Q: The target is a bacterial JAB domain-containing protein: MNILNNHVKQKIKEHSLNETPRECCGLILDIGGEIEVLRCKNVAKDNKKNFRIDEIDYLNASKRGSIKAYYHSHPHDEVGRFSGADAQVSRAQNIPLIMYSIFHDNFYQLDHE
The starting design is a 75-residue minibinder: MTKLERFKRAVEIAEREGEKLRAGIRSFTEEQEKELLELVREYKDEFGGEELEQYHDIQIFDAALALFLEKLEKQ

The predicted pose of the binder on its target:
């Protein structure tokens, strides 16, 4: 199943641009075989450099479907790299992490090989 | 076993079984949802943060969920 199709990409781009200069964050869900994008509130203390997903949004997502990926944006990351914290979360949860770089207008995905 | 040790083991369980654990939320009552969120917030306050040695709230939610489900099974 292609979780990063054009519809998903467009929704993530829209969310990212609405939140800049803050990082946006959210989830990609499988709801009964359909891929959905769920915008989440970024509750990070330093929300220009970090993302933290609101626990109510995470709870509601788990009720709706299966979480297939986490996403966030880097509004100022000229190199388009994941942070050490991003990599730590993705490895620990065994779920792909997607980053949209606003500067590069490109999507990056960290998998656990 | 200390609180930290129980939490670390819950993080390990959640790494392997996160989707199965989260599926259990669908059978929660509204009161159980509130109780889970309270536990999540407690663990975010104690073990969370934005430094690398601290846990990310995604890890904390799933670990708190694992602990909450264990509590419900023993009731």
């Amino acid at each position: 199943m292609n979780i990063l199709n054009n519809h998903v990409k467009q929704k993530i781009k829209e969310h990212s641009l609405n939140e800049t200069p803050r990082e946006c964050c959210g989830l990609i869900l499988d709801i009964g075989g359909e891929i959905e994008v769920l915008r989440c509130k970024n509750v990070a203390k330093d929300n220009k450099k970090n993302f933290r997903i609101d626990e109510i949004d995470y709870l509601n997502a788990s009720k709706r479907g299966s979480i297939k990926a986490y996403y966030h944006s880097h509004p100022h990351d000229e190199v388009g790299r994941f942070s050490g914290a991003d990599a730590q979360v993705s490895r620990a949860q065994n779920i792909p992490l997607i980053m949209y770089s606003i500067f590069h207008d490109n999507f990056y995905q960290l998998d656990h090989e | 076993m200390t609180k930290l040790e129980r939490f670390k083991r819950a993080v390990e369980i959640a790494e392997r079984e996160g989707e199965k654990l989260r599926a259990g939320i669908r059978s929660f009552t509204e009161e159980q949802e509130k109780e889970l969120l309270e536990l999540v917030r407690e663990y975010k306050d104690e073990f969370g943060g934005e430094e690398l040695e601290q846990y990310h709230d995604i890890q904390i939610f799933d670990a708190a969920l694992a602990l909450f489900l264990e509590k419900l099974e023993k009731q």
Where do they meet?

A: The binder covers the target's helix from Glu55 to Lys63, the loop around Arg52, and a patch including Tyr70, Val89 and Gln93. All structures and binding effects here are computed, not measured. Each round alters the template, meaning the best design so far.

Q: The binder's Glu33 pairs with target Lys63, Gln59 touches target Ala92, and Asp62 hydrogen-bonds to target Tyr58. Would Glu33Phe, Gln59Leu and Asp62Asn tighten or loosen the grip?

A: Loosen it, by prediction. Leu59 and Asn62 add contacts with target Gln88 and Gln93 respectively, but Phe33 cannot form the salt bridge. No single replacement can be blamed.

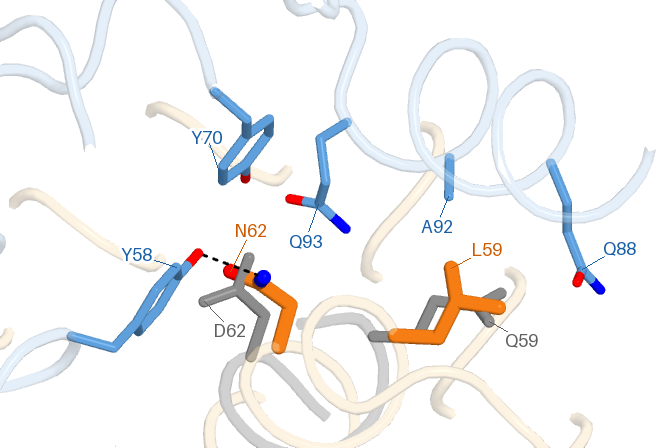
Asp62Asn and Gln59Leu near target Tyr58, Ala92 and Gln93, with old side chains gray, new ones orange and target residues blue. Only one of the repeated predictions is pictured each time, with dashes for its possible hydrogen bonds; a bond that most other predictions lack is treated as absent in the text.

Q: Phe61, in the binder's third helix, rests on target Glu55, Tyr58 and Leu59. Is Phe61Arg a stronger binder or a weaker one?

A: A much weaker one, as modelled. Arginine pairs with Glu55, but the binder's Arg41 loses its own bridge there and position 61 leaves Leu59. Charge seems a poor substitute for nonpolar packing.

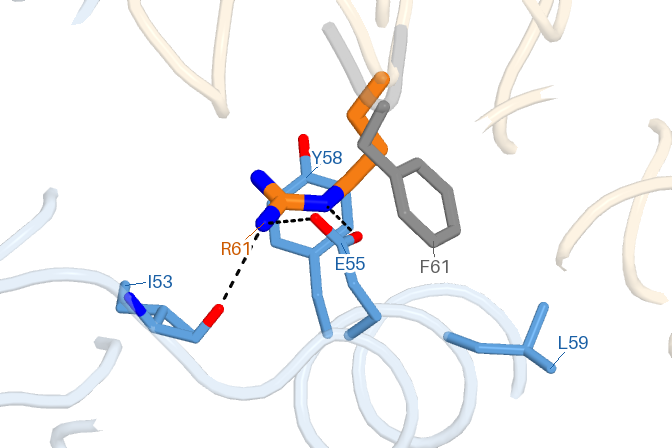
Phe61Arg with target Glu55, Tyr58 and Leu59.

Q: Arg22, in the first helix, lies against target Tyr58, Ser62 and Ile67. Should Arg22Glu bind worse than the template?

A: Yes, far worse in the prediction. Glutamate hydrogen-bonds to Tyr58 but gives up the packing, probably because it lacks arginine's reach.

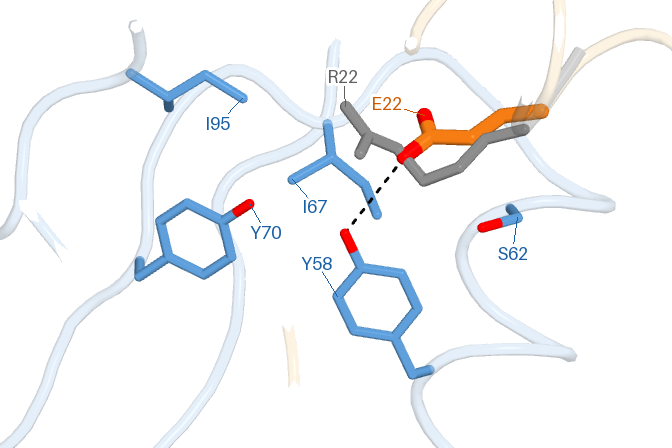
Arg22Glu with target Tyr58, Ser62 and Ile67.

Q: Back at Phe61, on the target's helix, is complex formation favoured or disfavoured by Phe61Leu?

A: Disfavoured, computationally. Leucine keeps target Glu55 and Tyr58 but misses Leu59, suggesting that size matters as well as nonpolar character.

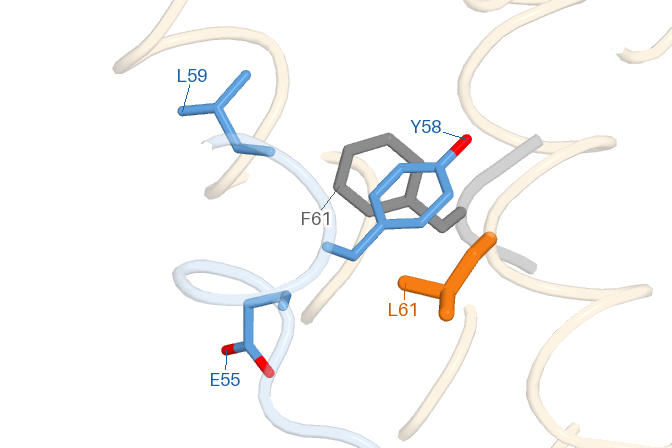
Phe61Leu with target Glu55, Tyr58 and Leu59.

Q: Glu33, in the second helix, touches target Leu59 as well as Lys63. Does Glu33Tyr bring stronger binding?

A: No, predicted binding weakens. The ring touches both, but apparently suits the charged lysine less well than a compact polar partner does.

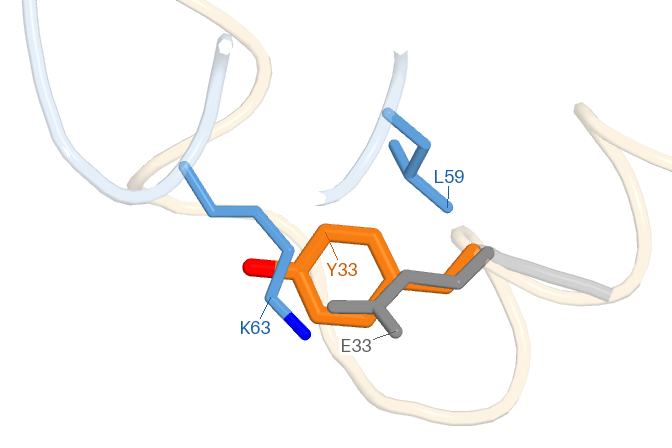
Glu33Tyr with target Leu59 and Lys63.

Q: The first helix's Ile25 also meets target Leu59 and Lys63. How would Ile25Val change engagement?

A: Modelled engagement is about unchanged. Valine keeps both contacts, so the extra carbon seems dispensable.

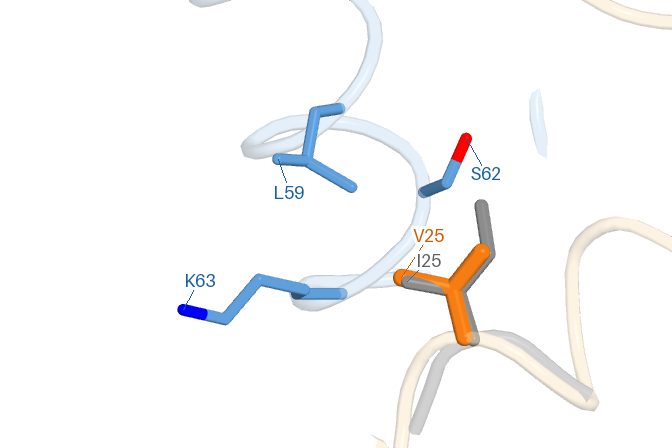
Ile25Val with target Leu59, Ser62 and Lys63.

Q: Ala14 grazes target Gln93, Arg22 lies along target Tyr58, and Asp57 sits against target Arg52. Would Ala14Thr, Arg22Val and Asp57Trp tighten or loosen the grip?

A: Loosen it greatly, the prediction says. Thr14 changes little and Trp57 spreads over target Phe51 to Ile53, but Val22 reaches only Ser62. Shortening position 22 may again be costly, though it is not isolated here.

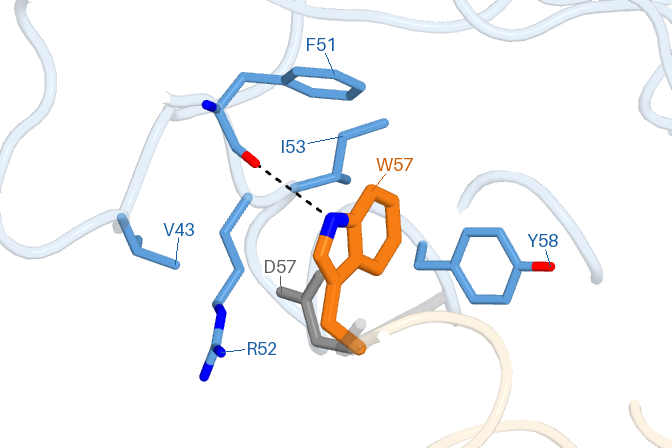
Asp57Trp with target Phe51, Arg52 and Ile53.

Q: The binder's loop residue Leu52 touches target Gly84 and Ala85, while Asp57 and Gln59 meet target Arg52 and Ala92. Do Leu52Phe, Asp57Ala and Gln59Asn make a stronger or weaker binder?

A: A far weaker one is predicted. Phe52 has no stable contact, Ala57 stays on Arg52, and Asn59 bonds to target Gln93. The whole binder shifts, obscuring each replacement's share.

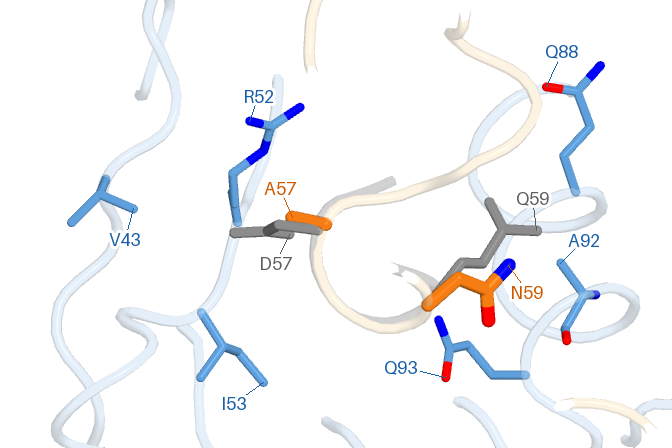
Gln59Asn and Asp57Ala near target Arg52, Ala92 and Gln93.

Q: Glu33 pairs with target Lys63, Gln59 touches target Ala92, and Phe61 covers target Tyr58 and Leu59. Should Glu33Phe, Gln59Ser and Phe61Arg bind worse?

A: Yes, far worse by computation. Phe33 leaves Lys63, Ser59 only brushes target Gln93, and Arg61 pairs with target Glu55 but approaches the like-charged Arg52. Phe61Arg was very costly alone, so it could suffice.

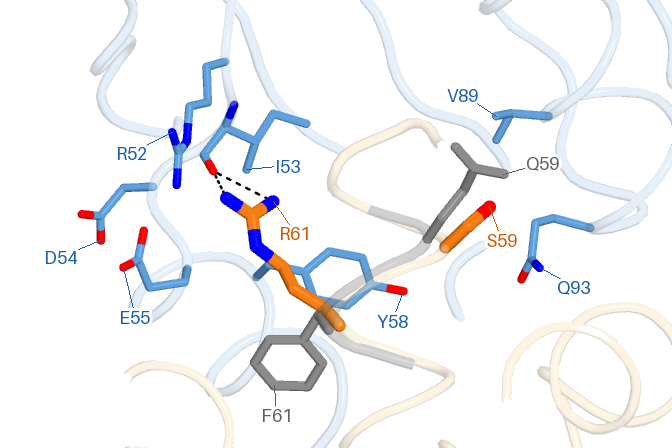
Phe61Arg and Gln59Ser near target Arg52, Glu55, Tyr58 and Gln93.

Q: Arg26 rests on target Lys63 and Gly65, Ala14 skims target Gln93, and Gln59 meets target Ala92. Do Ala14Val, Arg26Phe and Gln59Lys favour the complex?

A: They are predicted to disfavour it. Lys59 bonds to Ala92's backbone, but Val14 and Phe26 make no lasting contact. Losing Arg26 plausibly contributes.

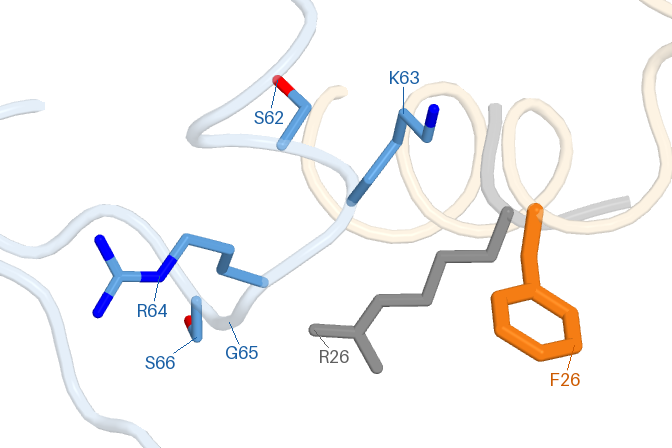
Arg26Phe with target Lys63 and Gly65.

Q: Does Leu52Trp, replacing the leucine on target Gly84 and Ala85, strengthen binding?

A: No, predicted binding roughly matches the template. Tryptophan merely grazes target Gln88, so the leucine's contacts probably matter little.

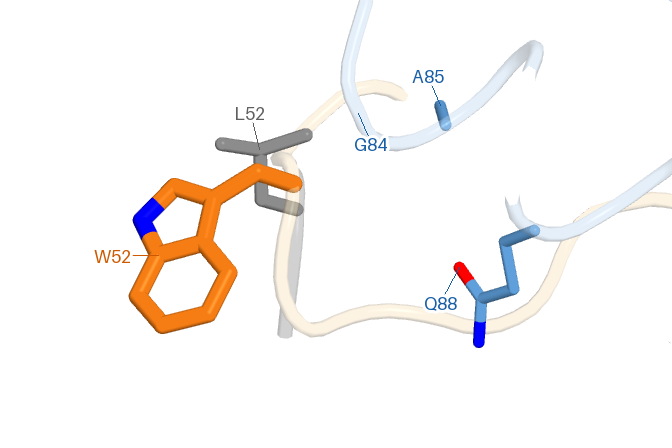
Leu52Trp with target Gly84, Ala85 and Gln88.

Q: Arg22, Glu33 and Phe61 line the target's helix at Ser62, Lys63 and Tyr58. How would Arg22Trp, Glu33Val and Phe61Met change engagement?

A: They weaken modelled engagement sharply. Trp22 gains target Leu59 but loses Ile67, Val33 hardly reaches Lys63, and Met61 misses Leu59. Any of these could contribute.

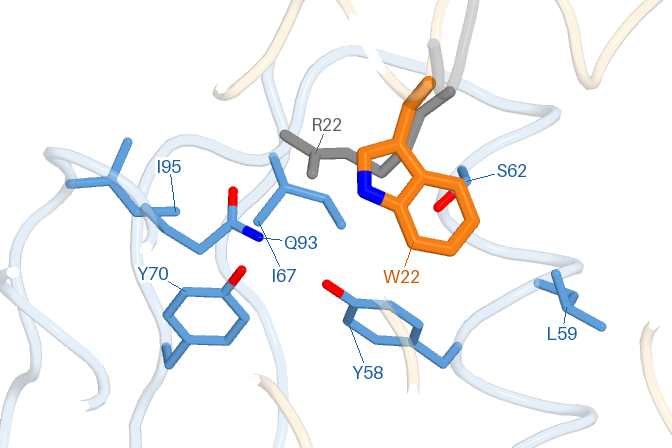
Arg22Trp with target Tyr58, Leu59, Ser62 and Ile67.

Q: Would Glu33Trp, replacing target Lys63's salt-bridge partner, tighten or loosen the grip?

A: Loosen it greatly, in the model. Tryptophan covers target Leu59 and Lys63, while the binder's Ile25 and Phe61 lose Leu59. Its bulk probably crowds them off.

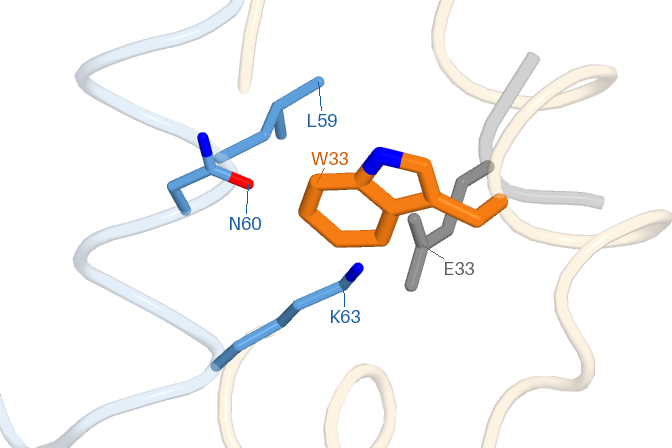
Glu33Trp with target Leu59, Asn60 and Lys63.

Q: And Glu33Ser, at that same contact with target Lys63: stronger or weaker?

A: Neither, as predicted. Serine hydrogen-bonds to Lys63. The salt bridge thus seems optional, provided the side chain stays polar and compact.

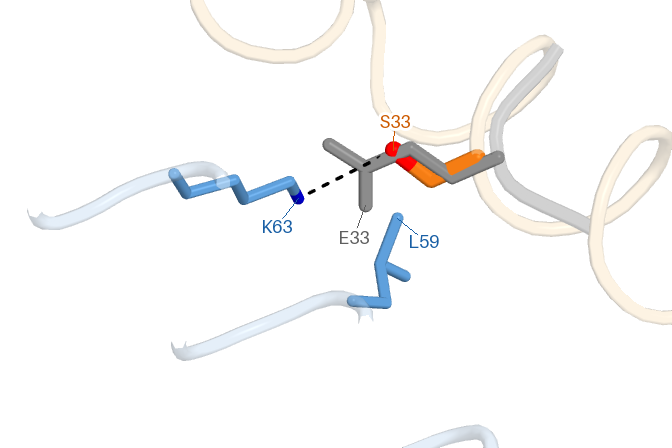
Glu33Ser with target Leu59 and Lys63.

Q: Should Arg26Asp, replacing the arginine on target Lys63 and Gly65, bind worse?

A: Yes, worse is expected. Aspartate scarcely touches Lys63 despite their opposite charges, so reach probably matters more here.

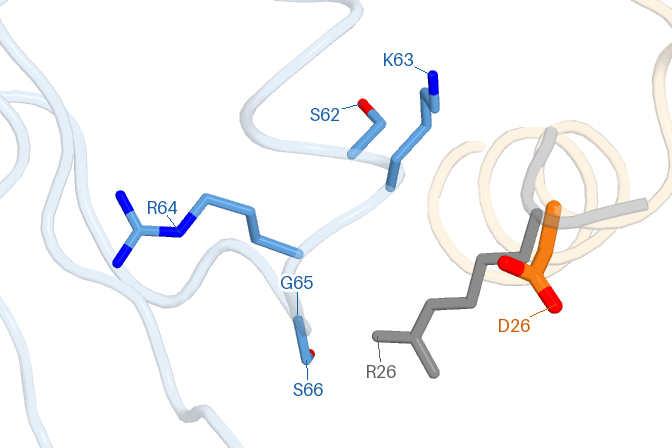
Arg26Asp with target Lys63 and Gly65.

Q: Asp57, opening the third helix, leans on target Arg52. Is the complex favoured or disfavoured by Asp57Asn?

A: Favoured, by prediction, and this becomes the template. Asparagine keeps Arg52 and hydrogen-bonds to the backbone of target Ile53. Its amide can donate a hydrogen bond where a carboxylate cannot, which likely explains the gain.

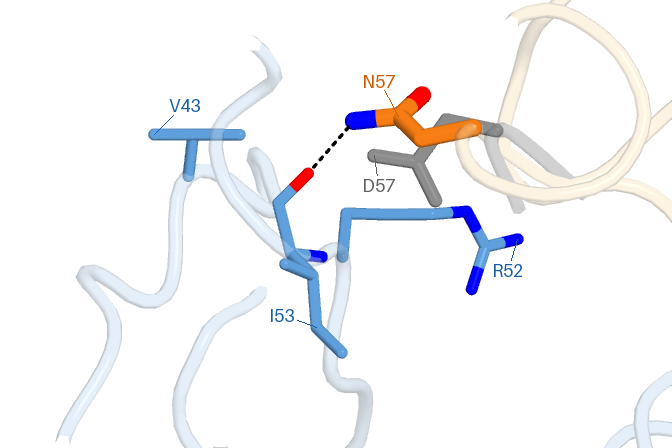
Asp57Asn with target Arg52 and Ile53.

Q: In this template, Gly24 has no stable contact, Leu52 brushes target Gln88, and Ile58 sits among target Ile53, Tyr58, Tyr70, Val89 and Gln93. Do Gly24Ser, Leu52Glu and Ile58Thr strengthen binding?

A: Yes, predicted binding strengthens, and all three carry forward. Ser24 and Glu52 stay clear of the target. Thr58 retains much of the packing and hydrogen-bonds to Tyr70 and Gln93. Its hydroxyl plausibly suits this partly polar pocket, though its effect is not isolated.

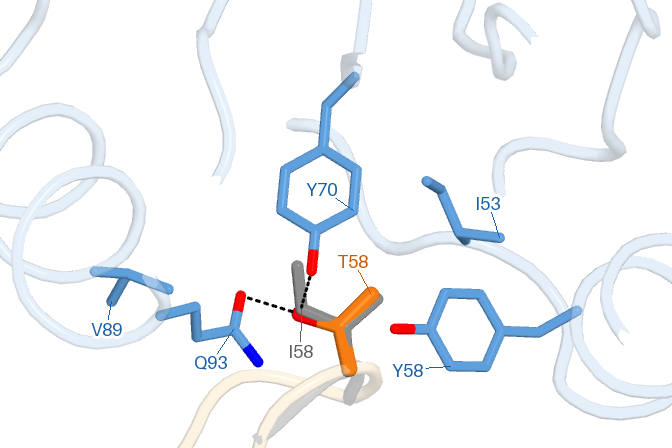
Ile58Thr with target Ile53, Tyr58, Tyr70 and Gln93.

Q: Glu19 hydrogen-bonds to target Ser66, Gly49's backbone to target Arg52, and Thr58 to target Tyr70 and Gln93. How would Glu19Pro, Gly49Asn and Thr58Ile change engagement?

A: They weaken it in the model. Ile58 still packs, but all those hydrogen bonds vanish, and proline may also disturb the first helix. The causes cannot be separated.

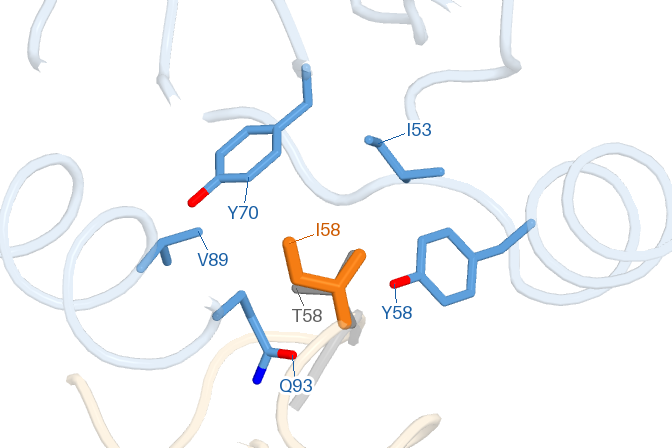
Thr58Ile with target Ile53, Tyr58, Tyr70 and Gln93.

Q: Which design is best overall?

A: The one carrying Gly24Ser, Leu52Glu, Asp57Asn and Ile58Thr, predicted to bind far better than the start, with a confidently modelled interface: MTKLERFKRAVEIAEREGEKLRASIRSFTEEQEKELLELVREYKDEFGGEEEEQYHNTQIFDAALALFLEKLEKQ

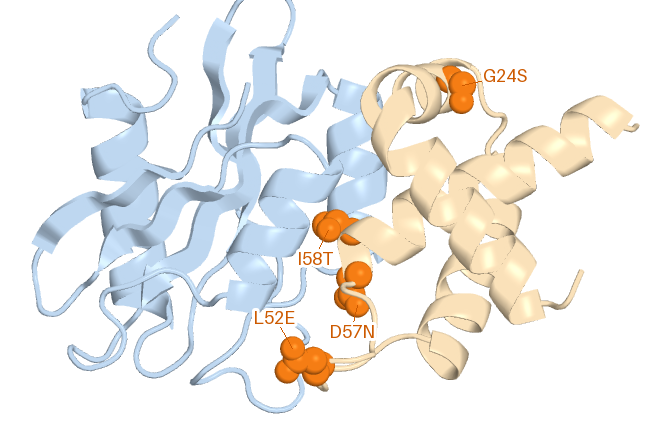
The final complex, with the target pale blue, the binder pale orange and side chains that differ from the start as orange spheres.

Q: What does this target want from a binder?

A: Along the target's helix, the predictions favour an aromatic Phe61 over Tyr58 and Leu59, long arginines at binder positions 22 and 26, isoleucine or valine at 25, and glutamate or serine at 33 facing Lys63. Beside the target's Ile53, Tyr70 and Gln93 they favour small, neutral hydrogen-bonding side chains: Asn57 and probably Thr58. The binder's Leu37 packing, Glu50 hydrogen bonds, and Arg41 and Lys44 bridges to target Glu55 also line the interface, though none was varied.

The predictions disfavour bulky rings at 33, shorter acidic residues at 22 or 26, and trading Phe61's ring for a charge or a smaller side chain.